The target is a carrier domain-containing protein from Bacteroidota. Its binding site is largely helical, with an exposed hydrophobic patch bordered by acidic side chains.

Target sequence: MENFLEQMAEIMEVDSVKKEDAIQSFEAWDSLATLSIIALADEEYGVSLVNQEIIDSNTIEGLYNLIQSKK

The binder is an antibody Fv, starting from: VH: EVQLVESGAEVKKPGASVKVSCKASGYISILDLIHWVRQAPGQRLEWMGWIPPYLPNEKYSQKFQDRVTITRDTSASTAYMELSSLRSEDTAIYYCARMRIRPGRRGGGGFVFTLDYWGQGTLVTVSS VL: QSALTQPASVSGSPGQSITISCTGTSSDDLTYGYISWFQQHPGKAPKLMLYDVSTRPSGVSSRFSGSKSGNTASLTISGLQAEDEADYYCSSKGKRGSVVFGGGTKLTVL

Binder residues are labelled HC (heavy chain) or LC (light chain), and unlabelled residues are the target's. Numbering is sequential along each chain. Every structure and effect described here is computed, not measured. Each mutant is compared with the parent sequence, meaning the best design so far.

## Mutant 1

Problem: If you try HC p.Leu31Arg in CDR-H1, what predicted effect on binding would you anticipate?

Solution: Essentially no change, so the parent stays. Like leucine, HC Arg31 rests against Ile38 and Ala39, and it adds salt bridges to Asp42 and Glu43. The cost of drawing these charges out of water may offset their attraction.

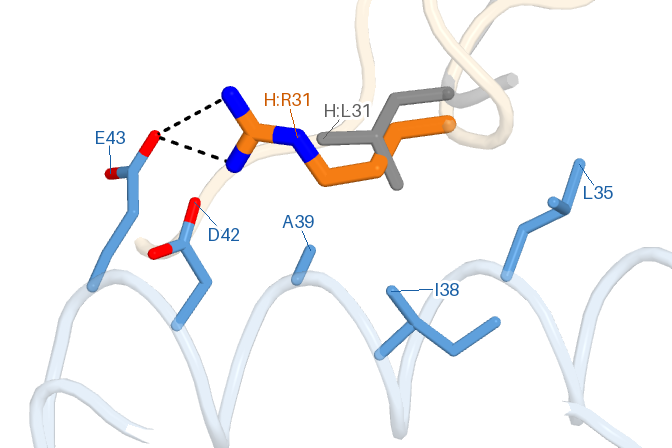
HC p.Leu31Arg near Ile38, Ala39, Asp42 and Glu43, with the old side chain gray, the new one orange and target residues blue. Here and below, any dashes link polar atoms that lie close in one sampled model; the text goes by what most predictions agree on, which may be fewer bonds.

## Mutant 2

Problem: Does HC p.Arg105Ser, in CDR-H3, improve predicted binding?

Solution: No, it is neither better nor worse. Neither side chain makes lasting contact with the target, which probably explains the indifference.

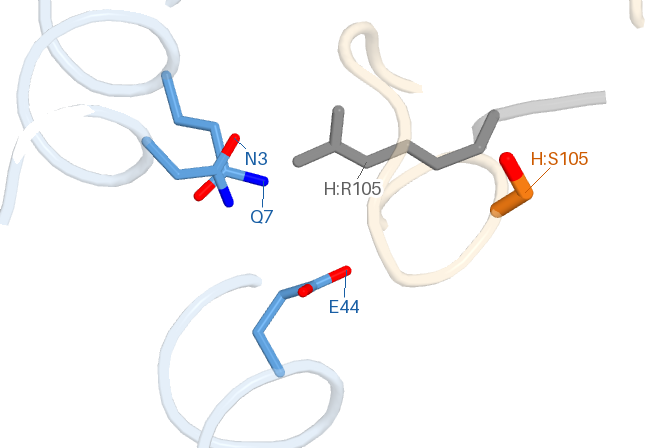
HC p.Arg105Ser with Asn3, Gln7 and Glu44.

## Mutant 3

Problem: Compared with the parent sequence, does HC p.Leu31Val improve modelled binding?

Solution: Yes, and it becomes the parent. Valine keeps the contacts with Ile38 and Ala39, while HC Ile30 now reaches Ile38 and HC Gly110 loses its backbone hydrogen bond to Glu10. The shorter side chain may let CDR-H1 settle against the helix.

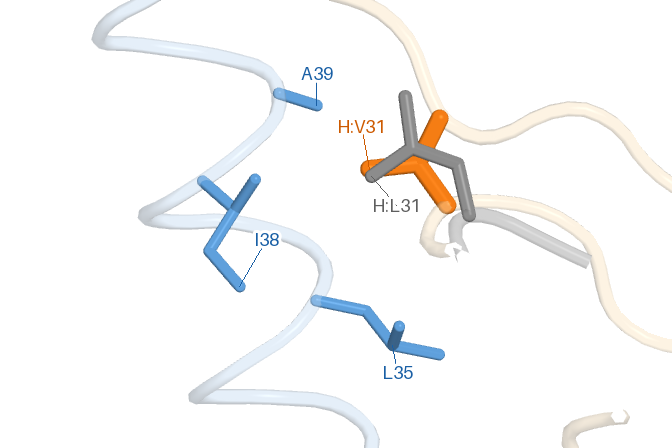
HC p.Leu31Val with Leu35, Ile38 and Ala39.

## Mutant 4

Problem: What would you expect HC p.Leu33Ile, in CDR-H1, to do to binding?

Solution: A large predicted decline. Both isomers touch Leu35, but HC Ile30 loses Ile38, HC Ile101 shifts from Leu32 to Ala39, and the HC Pro56 backbone bond to Ser31 disappears. Branching nearer the backbone may disturb the neighbouring loops.

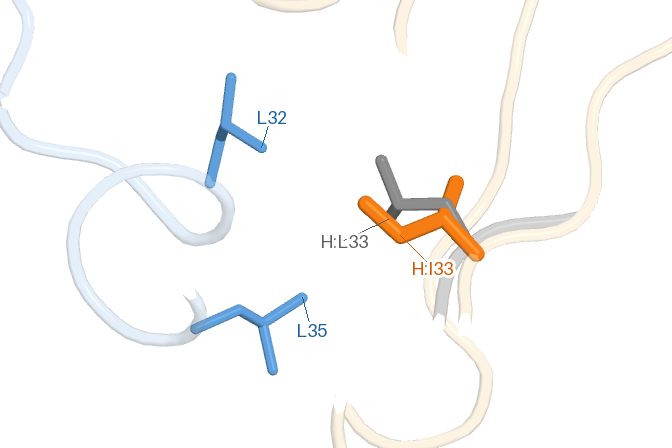
HC p.Leu33Ile with Leu32 and Leu35.

## Mutant 5

Problem: Is HC p.Trp50Gln, in CDR-H2, a predicted improvement?

Solution: No, a large regression. Tryptophan lies against Leu32, whereas glutamine finds no stable partner and surrounding contacts rearrange. A smaller, polar side chain probably cannot cover this exposed leucine.

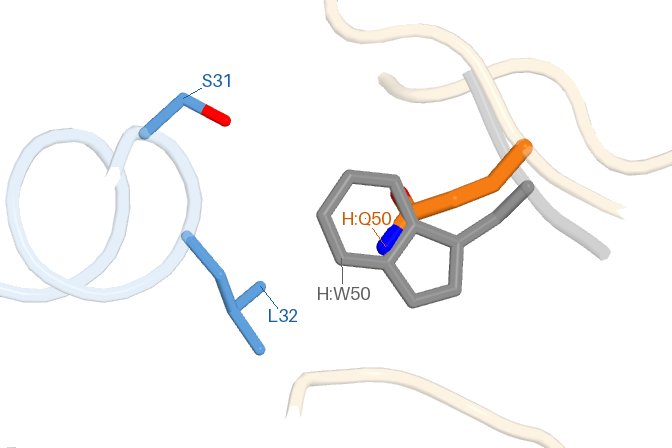
HC p.Trp50Gln with Ser31 and Leu32.

## Mutant 6

Problem: Does HC p.Asp32Trp + HC p.Gly107Leu + LC p.Gly97Leu improve on the parent's computed binding?

Solution: No, it declines sharply. In the parent, HC Asp32 grazes Leu35, LC Gly97 grazes Glu13 and Leu32, and HC Gly107 makes no steady contact. The mutant cannot be placed reliably on the target. Added bulk or lost glycine flexibility could be responsible, but no single mutation can be blamed.

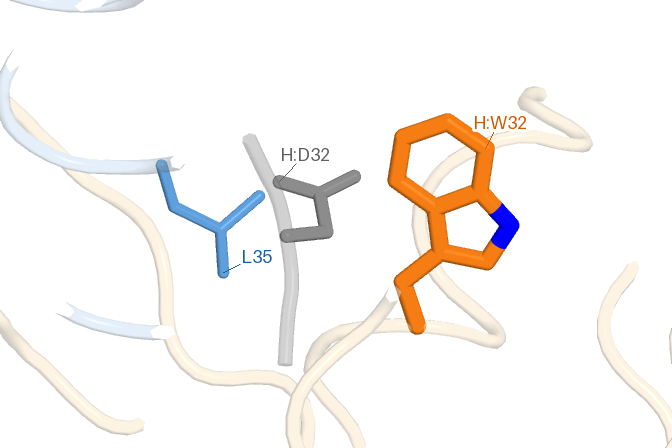
HC p.Asp32Trp near Leu35, with the mutant laid onto the parent's pose.

## Mutant 7

Problem: What binding outcome would you predict for HC p.Ile101Leu in CDR-H3?

Solution: A decline. Leucine keeps Leu32 but trades Ser36 for Leu35, which HC Leu33 stops touching. The HC Pro56 bond to Ser31 also goes. Isoleucine's shape seems to fit better among these neighbours.

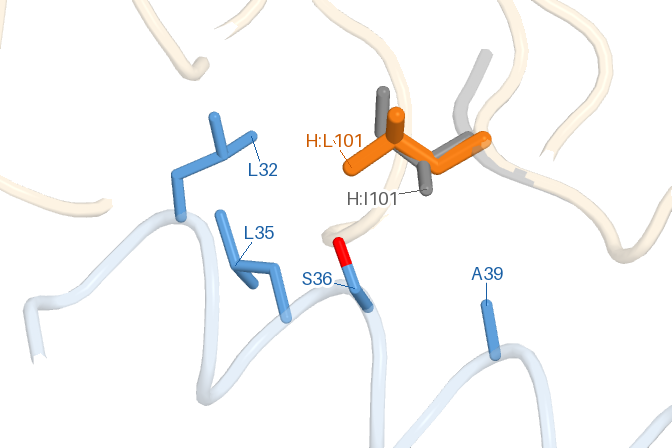
HC p.Ile101Leu with Leu32, Leu35, Ser36 and Ala39.

## Mutant 8

Problem: Does HC p.Ile101Ser represent a gain in predicted binding?

Solution: No, a large regression. Serine gives up Leu32 and Ser36 and only brushes Ala39, while HC Pro103 loses Ala39, Leu40 and Glu44. Together with the leucine mutant, this suggests that both hydrophobic bulk and shape matter here.

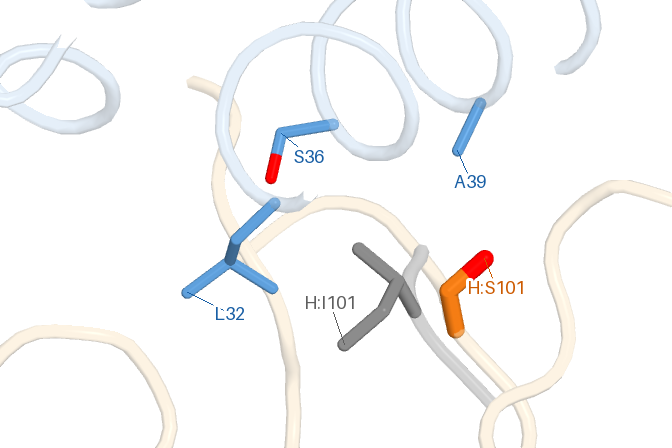
HC p.Ile101Ser with Leu32, Ser36 and Ala39.

## Mutant 9

Problem: Against the parent sequence, does HC p.Ile30Leu in CDR-H1 improve modelled binding?

Solution: No, it declines. Isoleucine leans on Ile38, whereas leucine merely skims Leu35, probably leaving the hydrophobic patch less covered. LC Arg96 also loses contacts with Ile11 and Glu13.

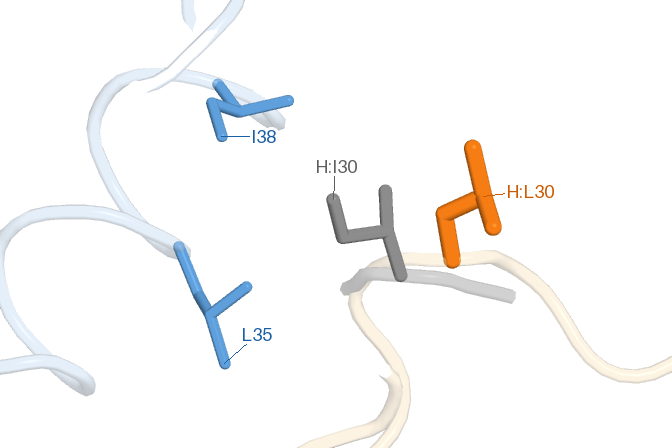
HC p.Ile30Leu with Leu35 and Ile38.

## Mutant 10

Problem: What do you expect for binding with HC p.Pro56Thr + HC p.Phe111Ser + LC p.Tyr32Lys?

Solution: A predicted decline. HC Pro56 bonds to Ser31 through its backbone, HC Phe111 nestles among Glu10, Ile11, Ser36 and Leu40, and LC Tyr32 brushes Glu10. None of their replacements holds a contact. Losing the phenylalanine ring is a plausible cause, but it is not tested alone.

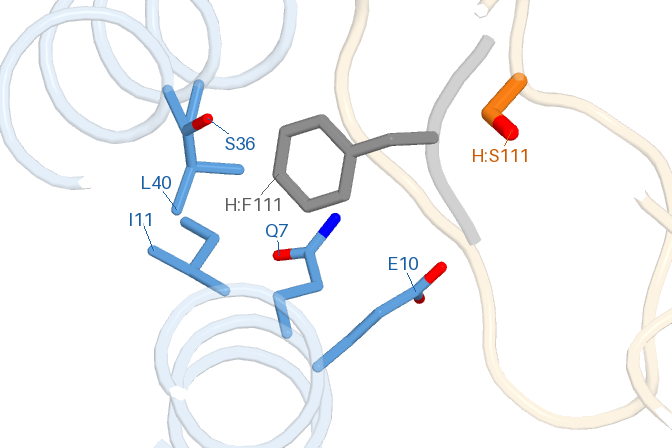
HC p.Phe111Ser with Glu10, Ile11, Ser36 and Leu40.

## Mutant 11

Problem: Is HC p.Ile101Leu + HC p.Pro103Val + HC p.Gly109Ser, all in CDR-H3, a predicted improvement?

Solution: No, a regression. HC Leu101 again trades Ser36 for Leu35, HC Val103 loses Ala39 but gains a backbone hydrogen bond to Glu43, and HC Ser109 stays peripheral. HC p.Ile101Leu is unfavorable alone, so it may account for the decline.

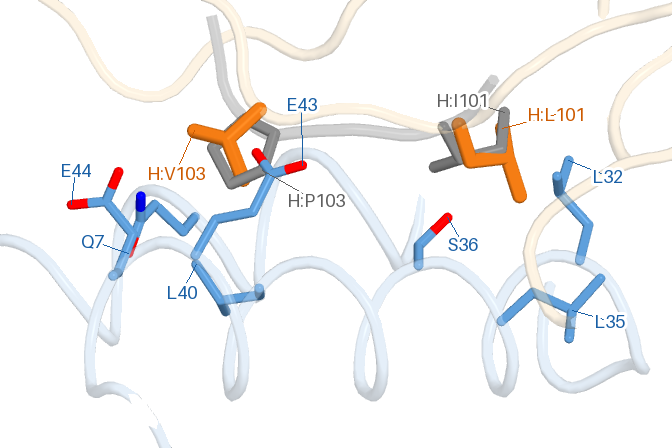
HC p.Pro103Val + HC p.Ile101Leu with Leu32, Leu35, Ser36, Leu40, Glu43 and Glu44.

## Mutant 12

Problem: Compared with the parent, does LC p.Lys93Tyr in CDR-L3 improve computed binding?

Solution: No, it falls steeply. Tyrosine touches Leu32 but cannot replace lysine's salt bridge to Glu13, and the bridge from HC Lys59 to Asp30 also breaks. This acidic loop appears to need a positive partner.

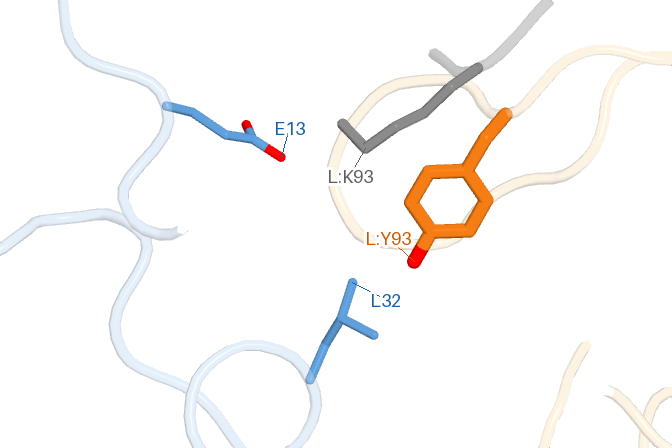
LC p.Lys93Tyr with Glu13 and Leu32.

## Mutant 13

Problem: If you try HC p.Pro103Val alone, what predicted binding outcome would you anticipate?

Solution: An improvement, giving a new parent. Valine loses Ala39, keeps Leu40, Glu43 and Glu44, and forms a backbone hydrogen bond to Glu43. Unlike proline, it has a backbone NH to donate, which may explain the gain. In mutant 11, the accompanying mutations apparently mask this benefit.

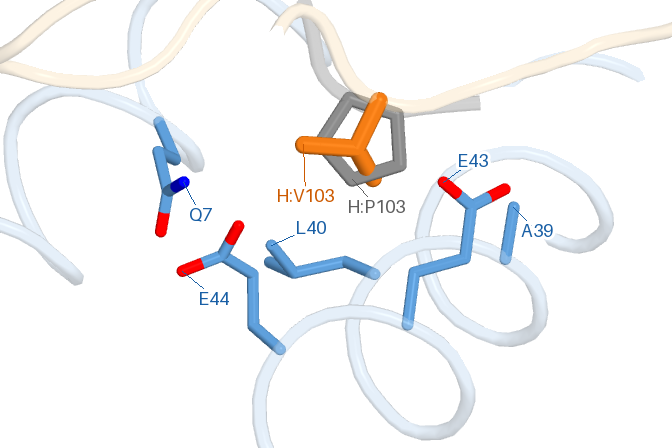
HC p.Pro103Val with Ala39, Leu40, Glu43 and Glu44.

## Mutant 14

Problem: Does HC p.Pro52Asn + LC p.Tyr34Arg + LC p.Arg96Tyr improve predicted binding?

Solution: No, it is a large regression. LC Arg34 lacks tyrosine's hydrogen bond to Glu10, and LC Tyr96 keeps the backbone bond to Glu13 but forfeits the salt bridge to Glu27. HC Asn52 only grazes Leu35, and nearby HC Asn57 loses its bond to Ser31. These effects cannot be separated.

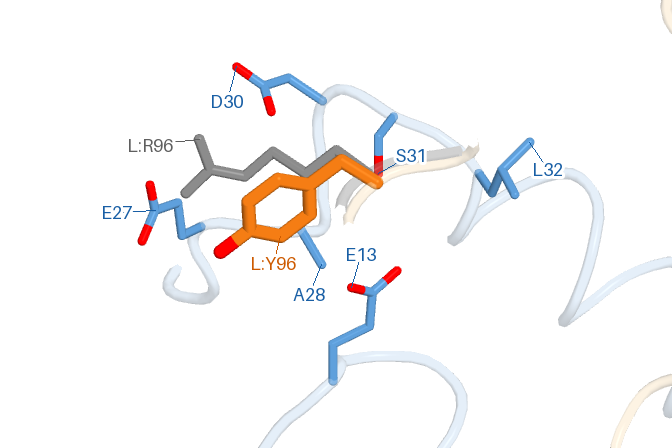
LC p.Arg96Tyr with Glu13, Glu27 and Ala28.

## Mutant 15

Problem: Relative to the parent, does LC p.Tyr34Phe in CDR-L1 improve modelled binding?

Solution: No, it declines. Removing the hydroxyl removes the hydrogen bond to Glu10, and HC Ile101 also slips off Ser36. The ring alone seems insufficient beside this carboxylate.

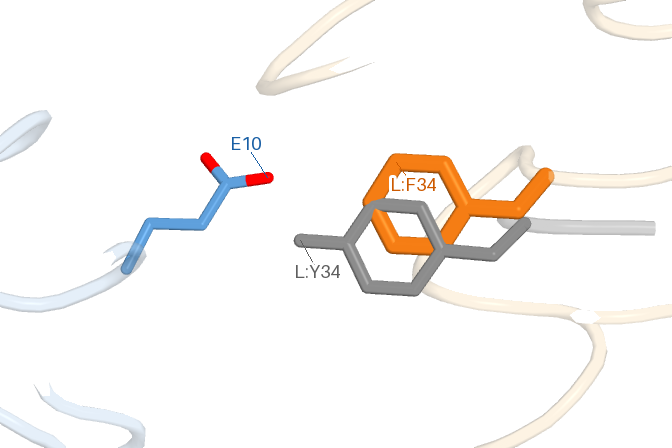
LC p.Tyr34Phe with Glu10.

## Mutant 16

Problem: What would you expect HC p.Pro52Leu, in CDR-H2, to do to binding?

Solution: A large predicted decline. Leucine presses against Ser31 and Leu35, which proline only skims. However, HC Trp50 and HC Asn57 lose Ser31, and HC Leu33 moves from Leu35 to Leu32. Proline may hold the loop in a shape that serves its neighbours.

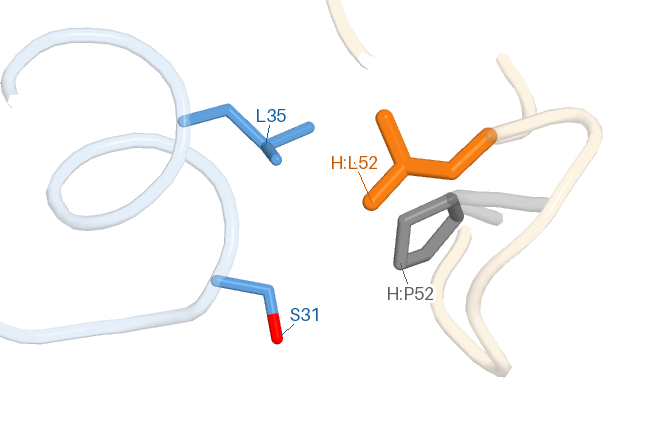
HC p.Pro52Leu with Ser31 and Leu35.

## Mutant 17

Problem: Is HC p.Val31Arg + HC p.Gly110Leu + LC p.Val99Met a predicted improvement?

Solution: Yes, and all three mutations carry forward. HC Arg31 keeps Ile38 and Ala39 and adds salt bridges to Asp42 and Glu43. HC Leu110 meets Gln7, Glu10 and Leu40 and bonds to Glu10 through its backbone, where glycine hardly makes contact. LC Met99, like valine, has no steady target partner. No mutation can take sole credit, and arginine at HC position 31 was neutral when it replaced leucine.

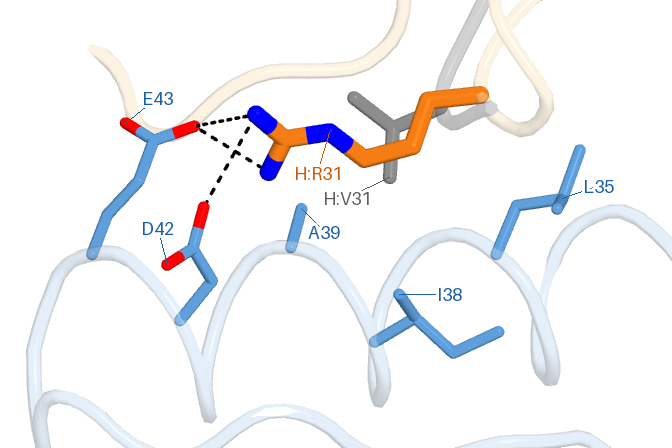
HC p.Val31Arg with Ile38, Ala39, Asp42 and Glu43.

## Mutant 18

Problem: Compared with the parent, does HC p.Leu110Asn in CDR-H3 improve computed binding?

Solution: Yes, and it is kept. Asparagine gives up leucine's packing but retains the backbone bond to Glu10 and adds a side-chain hydrogen bond to it. HC Val103 regains Leu40 while leaving Glu44, which now pairs with HC Arg105. An amide probably suits this acidic edge better than a hydrocarbon.

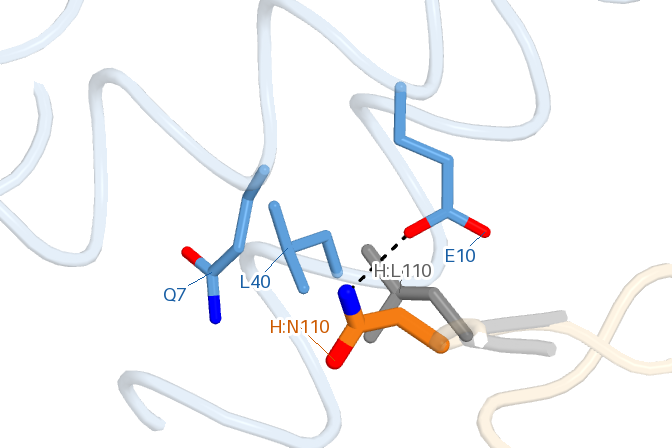
HC p.Leu110Asn with Gln7, Glu10 and Leu40.

## What the predictions favor

Mutant 18 is the best design overall, with a confidently modelled interface and far better predicted binding than the start. It carries HC p.Leu31Arg + HC p.Pro103Val + HC p.Gly110Asn + LC p.Val99Met.

Final sequence: VH: EVQLVESGAEVKKPGASVKVSCKASGYISIRDLIHWVRQAPGQRLEWMGWIPPYLPNEKYSQKFQDRVTITRDTSASTAYMELSSLRSEDTAIYYCARMRIRVGRRGGGNFVFTLDYWGQGTLVTVSS VL: QSALTQPASVSGSPGQSITISCTGTSSDDLTYGYISWFQQHPGKAPKLMLYDVSTRPSGVSSRFSGSKSGNTASLTISGLQAEDEADYYCSSKGKRGSMVFGGGTKLTVL

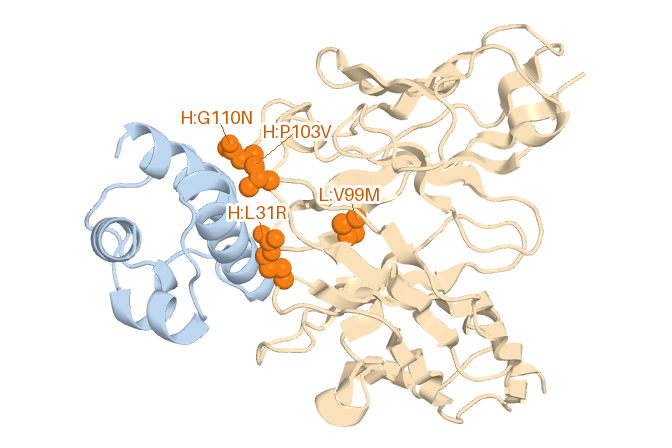
The final complex, with the target pale blue, the binder pale orange and side chains that differ from the start as orange spheres.

The predictions favor closely fitted hydrophobic side chains over Leu32 and Leu35, supplied by HC Leu33, HC Trp50 and HC Ile101. HC Phe111 covers Ile11 and Leu40, although its contribution is not isolated. Proline is preferred at HC position 52, and isoleucine at HC position 30.

Around the acidic border, they favor hydrogen-bond donors and well-placed positive charges: LC Tyr34 and HC Asn110 for Glu10, LC Lys93 for Glu13, and the HC Val103 backbone for Glu43. HC Arg31, HC Lys59 and LC Arg96 also form salt bridges, but their individual benefit is unproven.

The changes to avoid are small polar residues over the hydrophobic patch, loss of the partners for Glu10 and Glu13, and extra bulk at HC position 52. Even exchanging leucine and isoleucine at HC positions 30, 33 or 101 weakens predicted binding.